# Fitting a two-helix minibinder to a DUF6431 domain

A tyrosine on one of the target's loops was a busy meeting point in the starting model, with side chains from successive turns of a binder helix gathered around it. The target is a DUF6431 domain-containing protein from Bacillota, though the sequence may cover only one domain.

Target sequence: MMIFYDFGLSVREYARRGKKNDFPDVDICPHCKGHIRLLRHGFYFRYAVTNNNVFSIPICRLRCPSCGKTVSIIPSFLLPYFQHTVATILIKLKHYFLYRKVIGYRQLLEFFNQRFRKNLTRIEMFFRDVGFRGVFPFNPKEKAIKLVEMLLALGKTPLLKRGIGHFPLNFMAS

Starting binder: DFDRFEDEYFDQMEQFQRRFKILYQQLRRARNSGGDRRQIRRLERQLFRLDRLAFLRDREFFRRERAYDARRGRRIII

In silico complex, binder last:
């Protein structure tokens, strides 16, 4: 299982600190719901890809001593399953929507675009649920631009601290 | 059973990351040297294929984890 945590760090700084990051304690198992301190269970490495760099980052693993299940602590700058960071994906989409400009390579951008557009209504509904009262553009392209800009403005906020079952951009991973 | 599947998943992740790094470095060098457009497009296609495969495999792994947890019947009283 994955839990997302806001370390309050850039990708570069998180990668530089490596295993010395301040990883959170978890006192409730997300699998069995037991009130028990999860134990350190090593690390694995994965990439966090930005527009300019590829960083190798550690993912801290925890284990519930009661049910034996493992939990991965994922930095909040990542989405489920994507190697590219949240900010990188949003920047690529923004440039594509505003300027018809492809940053990186076209097939990856089309993959991101297809998944973003597929979930546009779910992303809009998230903002309604958190209290956005403004008017979204009727034109789908203009709506997509506005939602990307709103997501970028939101991007460092602790959405995870609000008990998030429905990250608006996590719908791209479905 | 699932423990072996989990171990295989992490081993495959390491293999994909090594290949991704090699291709990424090759693409950077080709772009910086004003390289052949055909080579650049081929490298881009290969990198995309790896990104897409990594995404699909991660999603399948966690889908199987959820299915495995449900079958173990943590709510057998239900």
């Amino acid at each position: 299982m994955m839990i997302f945590y806001d370390f309050g760090l850039s990708v570069r700084e998180y990668a530089r600190r490596g295993k010395k990051n301040d990883f959170p304690d978890v006192d409730i198992c997300p699998h069995c719901k037991g009130h028990i301190r999860l134990l350190r269970h090593g690390f694995y490495f994965r990439y966090a890809v930005t527009n300019n760099n590829v960083f190798s980052i550690p993912i801290c693993r925890l284990r519930c001593p009661s049910c034996g299940k493992t939990v991965s602590i994922i930095p909040s700058f990542l989405l489920p399953y994507f190697q590219h960071t949240v900010a990188t994906i949003l920047i690529k989409l923004k440039h594509y929507f505003l300027y018809r400009k492809v940053i990186g390579y076209r097939q990856l951008l089309e993959f991101f675009n297809q998944r973003f557009r597929k979930n546009l209504t779910r992303i809009e509904m998230f903002f309604r649920d958190v209290g956005f009262r403004g008017v979204f553009p009727f034109n789908p392209k203009e709506k997509a631009i506005k939602l990307v800009e709103m997501l970028l403005a939101l991007g460092k906020t602790p959405l995870l601290k609000r008990g998030i079952g429905h990250f608006p951009l996590n719908f791209m991973a479905s | 059973d699932f423990d072996r599947f989990e171990d295989e998943y992490f081993d495959q992740m390491e293999q994909f990351q090594r290949r991704f790094k090699i291709l990424y470095q090759q693409l950077r060098r080709a772009r910086n040297s004003g390289g052949d457009r055909r080579q650049i497009r081929r490298l881009e296609r290969q990198l995309f294929r790896l990104d897409r495969l990594a995404f699909l495999r991660d999603r399948e792994f966690f889908r199987r984890e959820r299915a495995y947890d449900a079958r173990r019947g943590r709510r057998i009283i239900i």

The binder's first helix lay across target strands carrying Y44, Y47 and R61. Its second ran from Y105 past F111 to that loop tyrosine, Y81. A script chose the mutations, each made on the best design so far, called the baseline. All structures and binding outcomes here were predicted by computer, and none was measured.

## D to T at position 58

Predicted binding by this candidate trailed that of the baseline. In the second helix, both D58 and its replacement rested against target Y81, while the binder's M13 lost touch with target Y44. Threonine removes a negative charge near target R46 and is branched close to the backbone, which helices tolerate poorly. Either could have mattered.

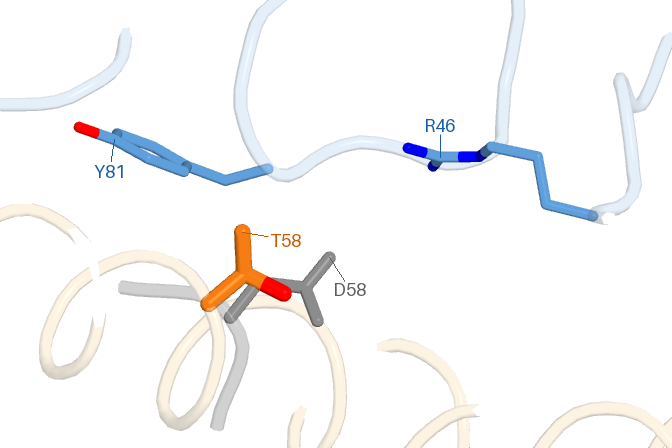
D to T at position 58 beside target R46 and Y81, with the old side chain gray, the new one orange and target residues blue. In every panel, a dashed line is a polar contact in that particular model; the text goes by what most predictions agree on, which may be fewer bonds.

## D to F at position 58, F to L at position 62

The modelled complex held together far less tightly than the baseline. The binder's D58 had leaned on target Y81, and F62, a turn later, on M1, M2 and Y81. The new pose was too uncertain to read contacts from, so neither mutation can be singled out.

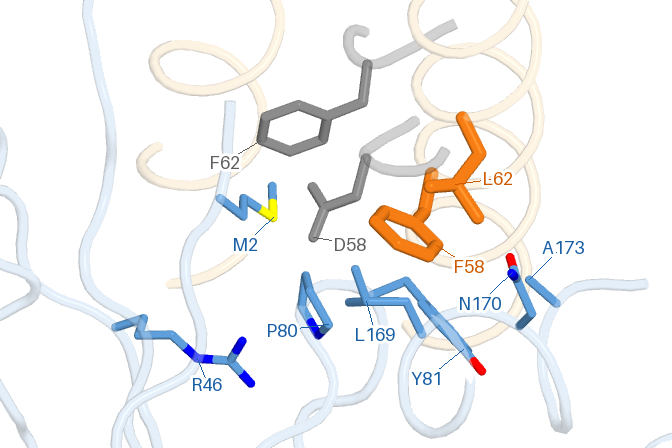
D to F at position 58 and F to L at position 62, with target M2, R46 and Y81.

## K to F at position 21, L to Q at position 47, D to P at position 58

The predictions suggested poorer binding. The binder's F21 kept lysine's contact with target Y47 and added V54, but neighboring F20 lost both. Q47 and P58 still met target Y105 and Y81, respectively. Proline may have strained the second helix, although its effect was not isolated.

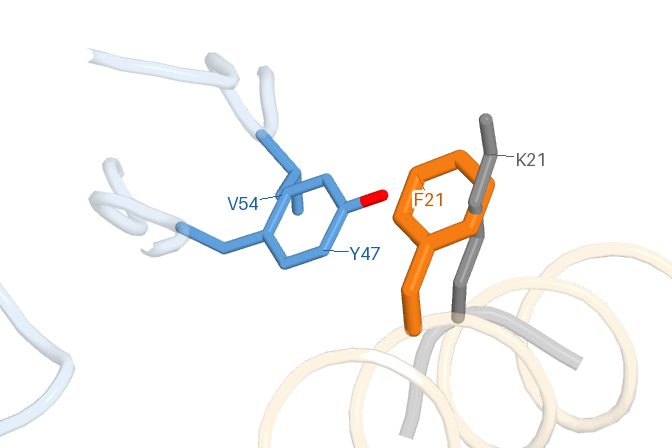
K to F at position 21, with target Y47 and V54.

## L to V at position 47

Computed binding fell short of the baseline's. Both side chains sat against target Y105, and the binder's Y24 even gained a contact with target V49. The contacts do not explain the decline, but leucine's longer reach and greater comfort in a helix might.

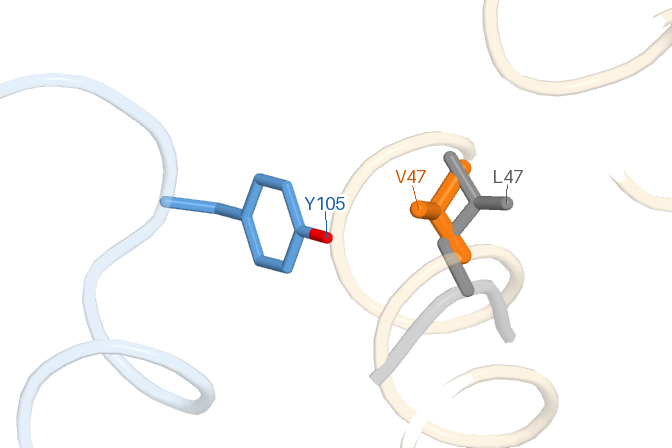
L to V at position 47, with target Y105.

## F to T at position 10, R to M at position 31

This complex was expected to be looser than the baseline. In the first helix, F10 had covered target Y44 and R61, whereas the smaller threonine reached only Y44. Methionine could not replace R31's hydrogen bond to the backbone of target G104. Either loss could have contributed.

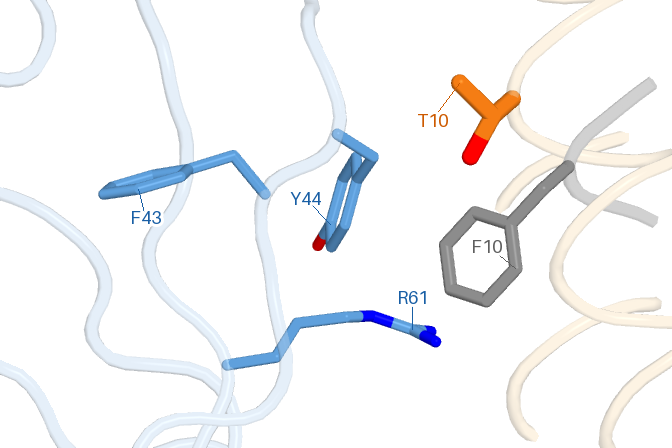
F to T at position 10, with target F43, Y44 and R61.

## D to E at position 58, F to E at position 62

Modelling pointed to weaker binding. The binder's E58 formed a salt bridge with target R46, and both glutamates hydrogen-bonded to Y81. However, F62's contacts with target M1 and M2 vanished, as did the bond from the binder's D51 to target Q83. The new polar links apparently did not make up for those losses.

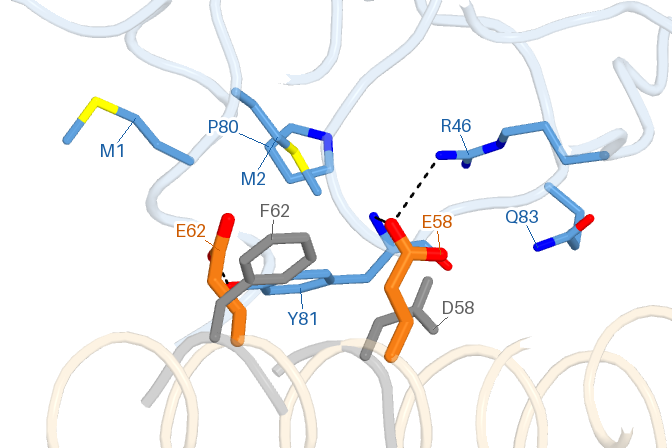
D to E at position 58 and F to E at position 62, with target M1, M2, R46 and Y81.

## E to V at position 44

Predicted binding lagged far behind the baseline's. Valine touched target Y105 just as glutamate had, so the contacts leave the large drop unexplained. This spot on the second helix may prefer a longer, polar side chain.

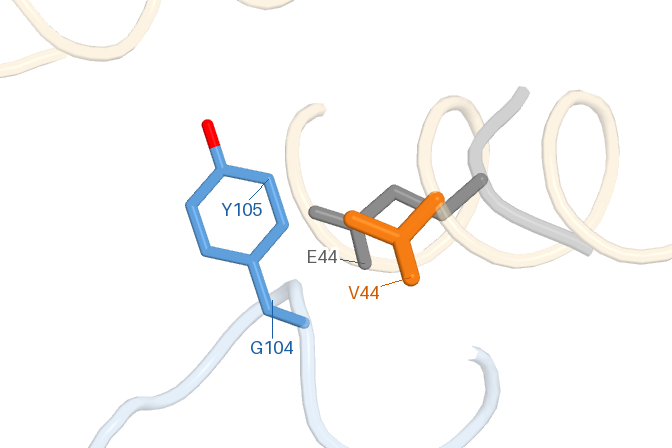
E to V at position 44, with target G104 and Y105.

## E to W at position 44, F to A at position 48

The target was predicted to hold this candidate less tightly than the baseline. The binder's W44 stayed on target Y105. F48 had spanned target Y105, Q107, L108 and F111, but alanine reached only Y105. Uncovering that largely hydrophobic patch was a plausible cost, though tryptophan may share the blame.

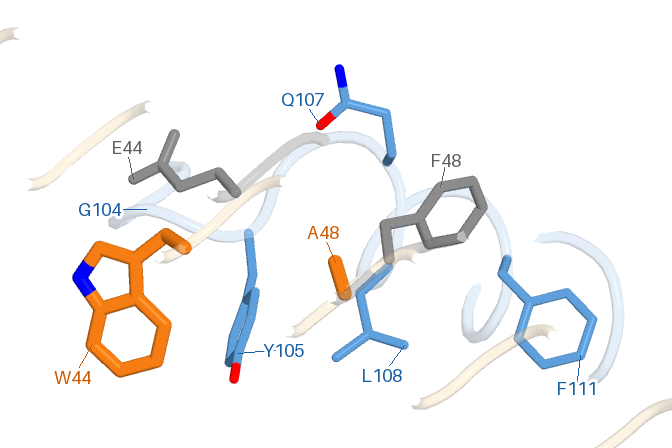
E to W at position 44 and F to A at position 48, with target Y105, Q107, L108 and F111.

## D to E at position 69

The calculations suggested essentially unchanged binding. Near the end of the second helix, a hydrogen bond to target H31 gave way to contact with target K69. This edge of the interface seemed to tolerate either acid, and the baseline kept aspartate.

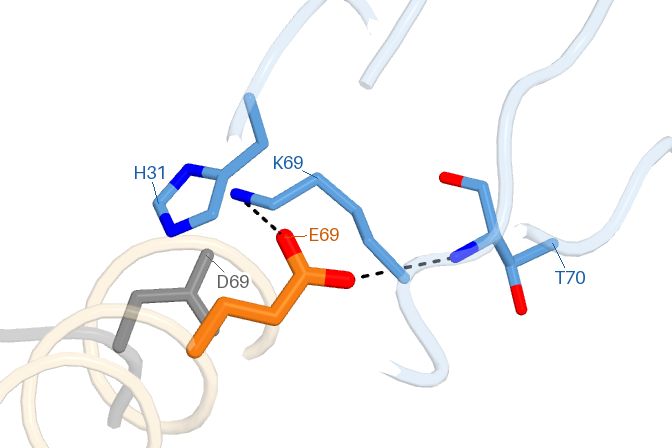
D to E at position 69, with target H31, K69 and T70.

## K to R at position 21, E to R at position 65

Modelled binding was weaker than the baseline's. The binder's R21 added a hydrogen bond to target Y47, while R65 bonded to target T70 in place of the M1 backbone. Reversing the charge near target K69 may have outweighed those new bonds.

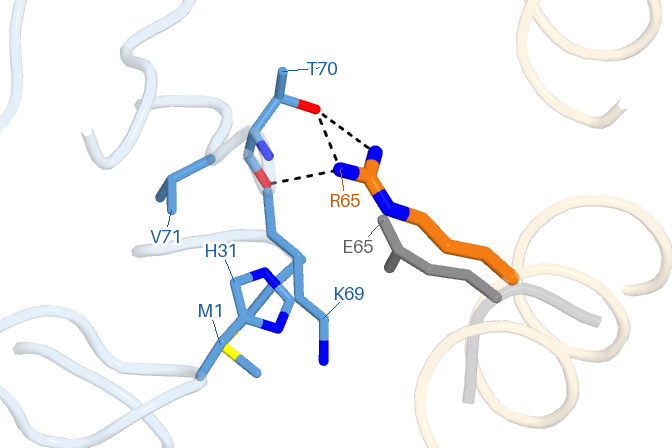
E to R at position 65, with target M1, K69 and T70.

## K to P at position 21, E to Q at position 44

The computed complex was tighter than the baseline, and both mutations were carried forward. The binder's P21 still met target Y47, Q44 still met Y105, and Q17 gained contact with target F45. Glutamine keeps glutamate's length and polarity without its charge, and proline may have adjusted the first helix. Neither was tested alone, and the contacts reveal little about the gain.

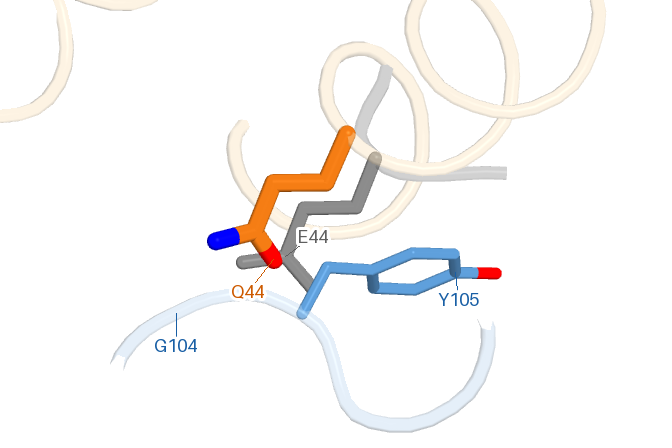
E to Q at position 44, with target G104 and Y105.

## E to N at position 14, F to D at position 16, F to Y at position 20

The predictions indicated better binding, and all three mutations entered the baseline. The binder's N14 grazed target F45 and R46, where glutamate had made no lasting contact. D16 gave up phenylalanine's contacts with target Y47 and Q83, while Y20 preserved those of F20 with Y47, V49 and V54.

Nearby, the binder's M13 moved from target Y44 to R46, Q17 traded F45 for a hydrogen bond to Q83, and Y24 bonded to the T50 backbone. The first helix may have settled more favorably, but the credit belongs to the group.

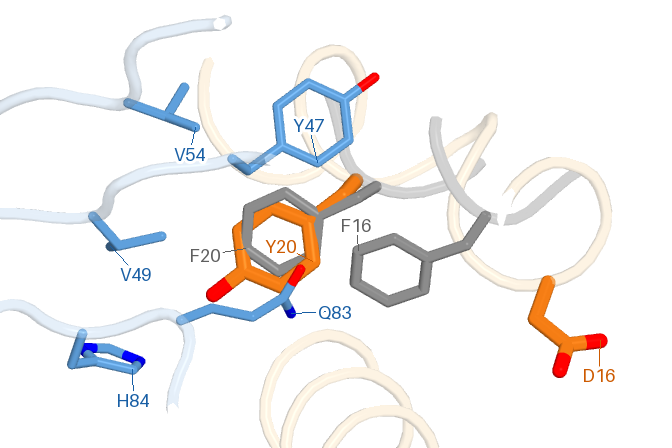
F to Y at position 20 and F to D at position 16, with target Y47, V49, V54 and Q83.

## E to R at position 8, F to Y at position 55, I to P at position 76

Expected binding resembled that of the baseline, which stayed as it was. Binder positions 8 and 76 made no lasting target contact before or after. Y55 kept the ring's contacts with target Y81, F82 and F111 and added hydrogen bonds to R115 and the backbones of M172 and S174. Those bonds may only have repaid the cost of taking a hydroxyl out of water.

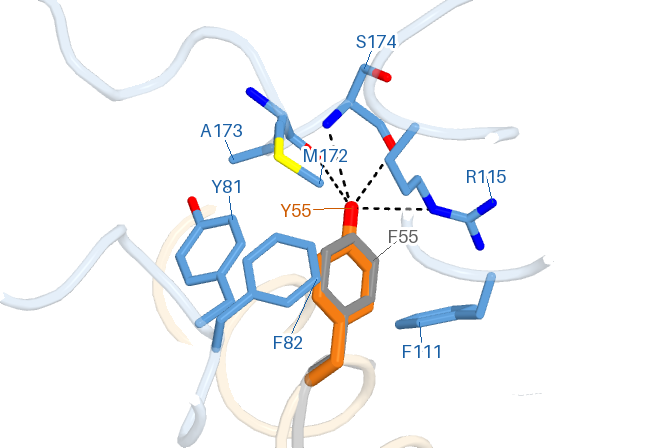
F to Y at position 55, with target Y81, F82, F111, R115, M172 and S174.

## Q to L at position 44, F to I at position 55

This complex was modelled as far weaker than the baseline. The binder's L44 touched target G104 as well as Y105. I55 kept target Y81, F82 and F111 but lost R115, and the binder's F48 slipped off F111. Losing a ring may have loosened this aromatic cluster, while leucine echoed the earlier hydrophobic swaps at position 44.

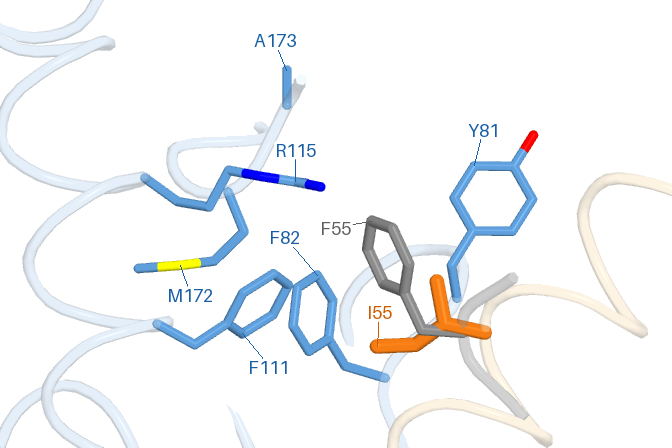
F to I at position 55, with target Y81, F82, F111 and R115.

## F to Y at position 62

The modelling suggested stronger binding, and this mutation was kept. Tyrosine retained the contacts with target M1, M2 and Y81. The binder's D58 and E65 gained salt bridges to target R46 and K69, respectively, while D69 lost its hydrogen bond to target H31. The hydroxyl had no evident partner, so the benefit may have come indirectly, through how the helix sat.

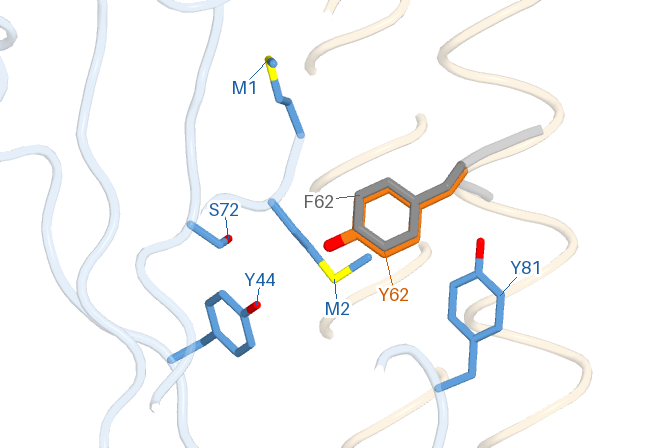
F to Y at position 62, with target M1, M2 and Y81.

## The resulting design

That candidate was the best overall, with a confidently modelled interface and predicted binding far better than at the start. It carried N14, D16, Y20, P21, Q44 and Y62.

Final binder: DFDRFEDEYFDQMNQDQRRYPILYQQLRRARNSGGDRRQIRRLQRQLFRLDRLAFLRDREFYRRERAYDARRGRRIII

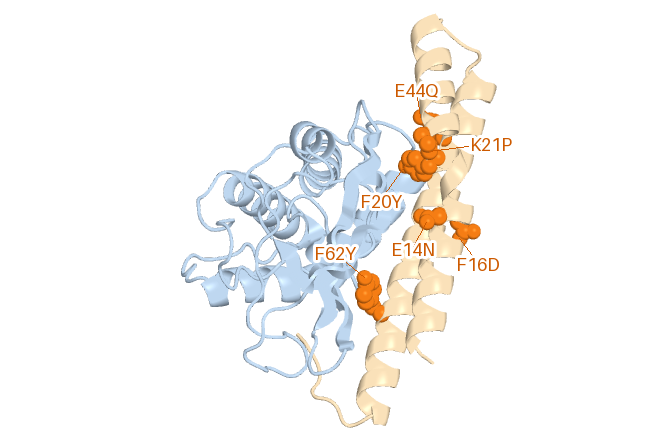
The whole final complex, with the target pale blue, the binder pale orange and side chains that differ from the start as orange spheres.

## What this target wants

The predictions favored aromatic binder residues along both helices. F10 covered target Y44 and R61, Y20 lay on Y47, V49 and V54, and Y24, never varied, bonded to the backbone of the T50 to N53 loop. F48 spanned target Y105 to F111, while F55 and Y62 flanked Y81, with tyrosine preferred over phenylalanine at 62.

Around those rings, the models favored acids facing the target's positive charges: binder E6 by R61, D58 by R46 and E65 by K69. Near target Y105, they favored polar glutamine at binder position 44, adopted alongside P21, and leucine at 47.

The predictions argued against hydrophobic residues at binder position 44, valine at 47 and replacing D58. Candidates that removed the ring at 10, 48, 55 or 62 also fared worse, though always with other mutations present. Extra hydrogen bonds were no guarantee of better predicted binding.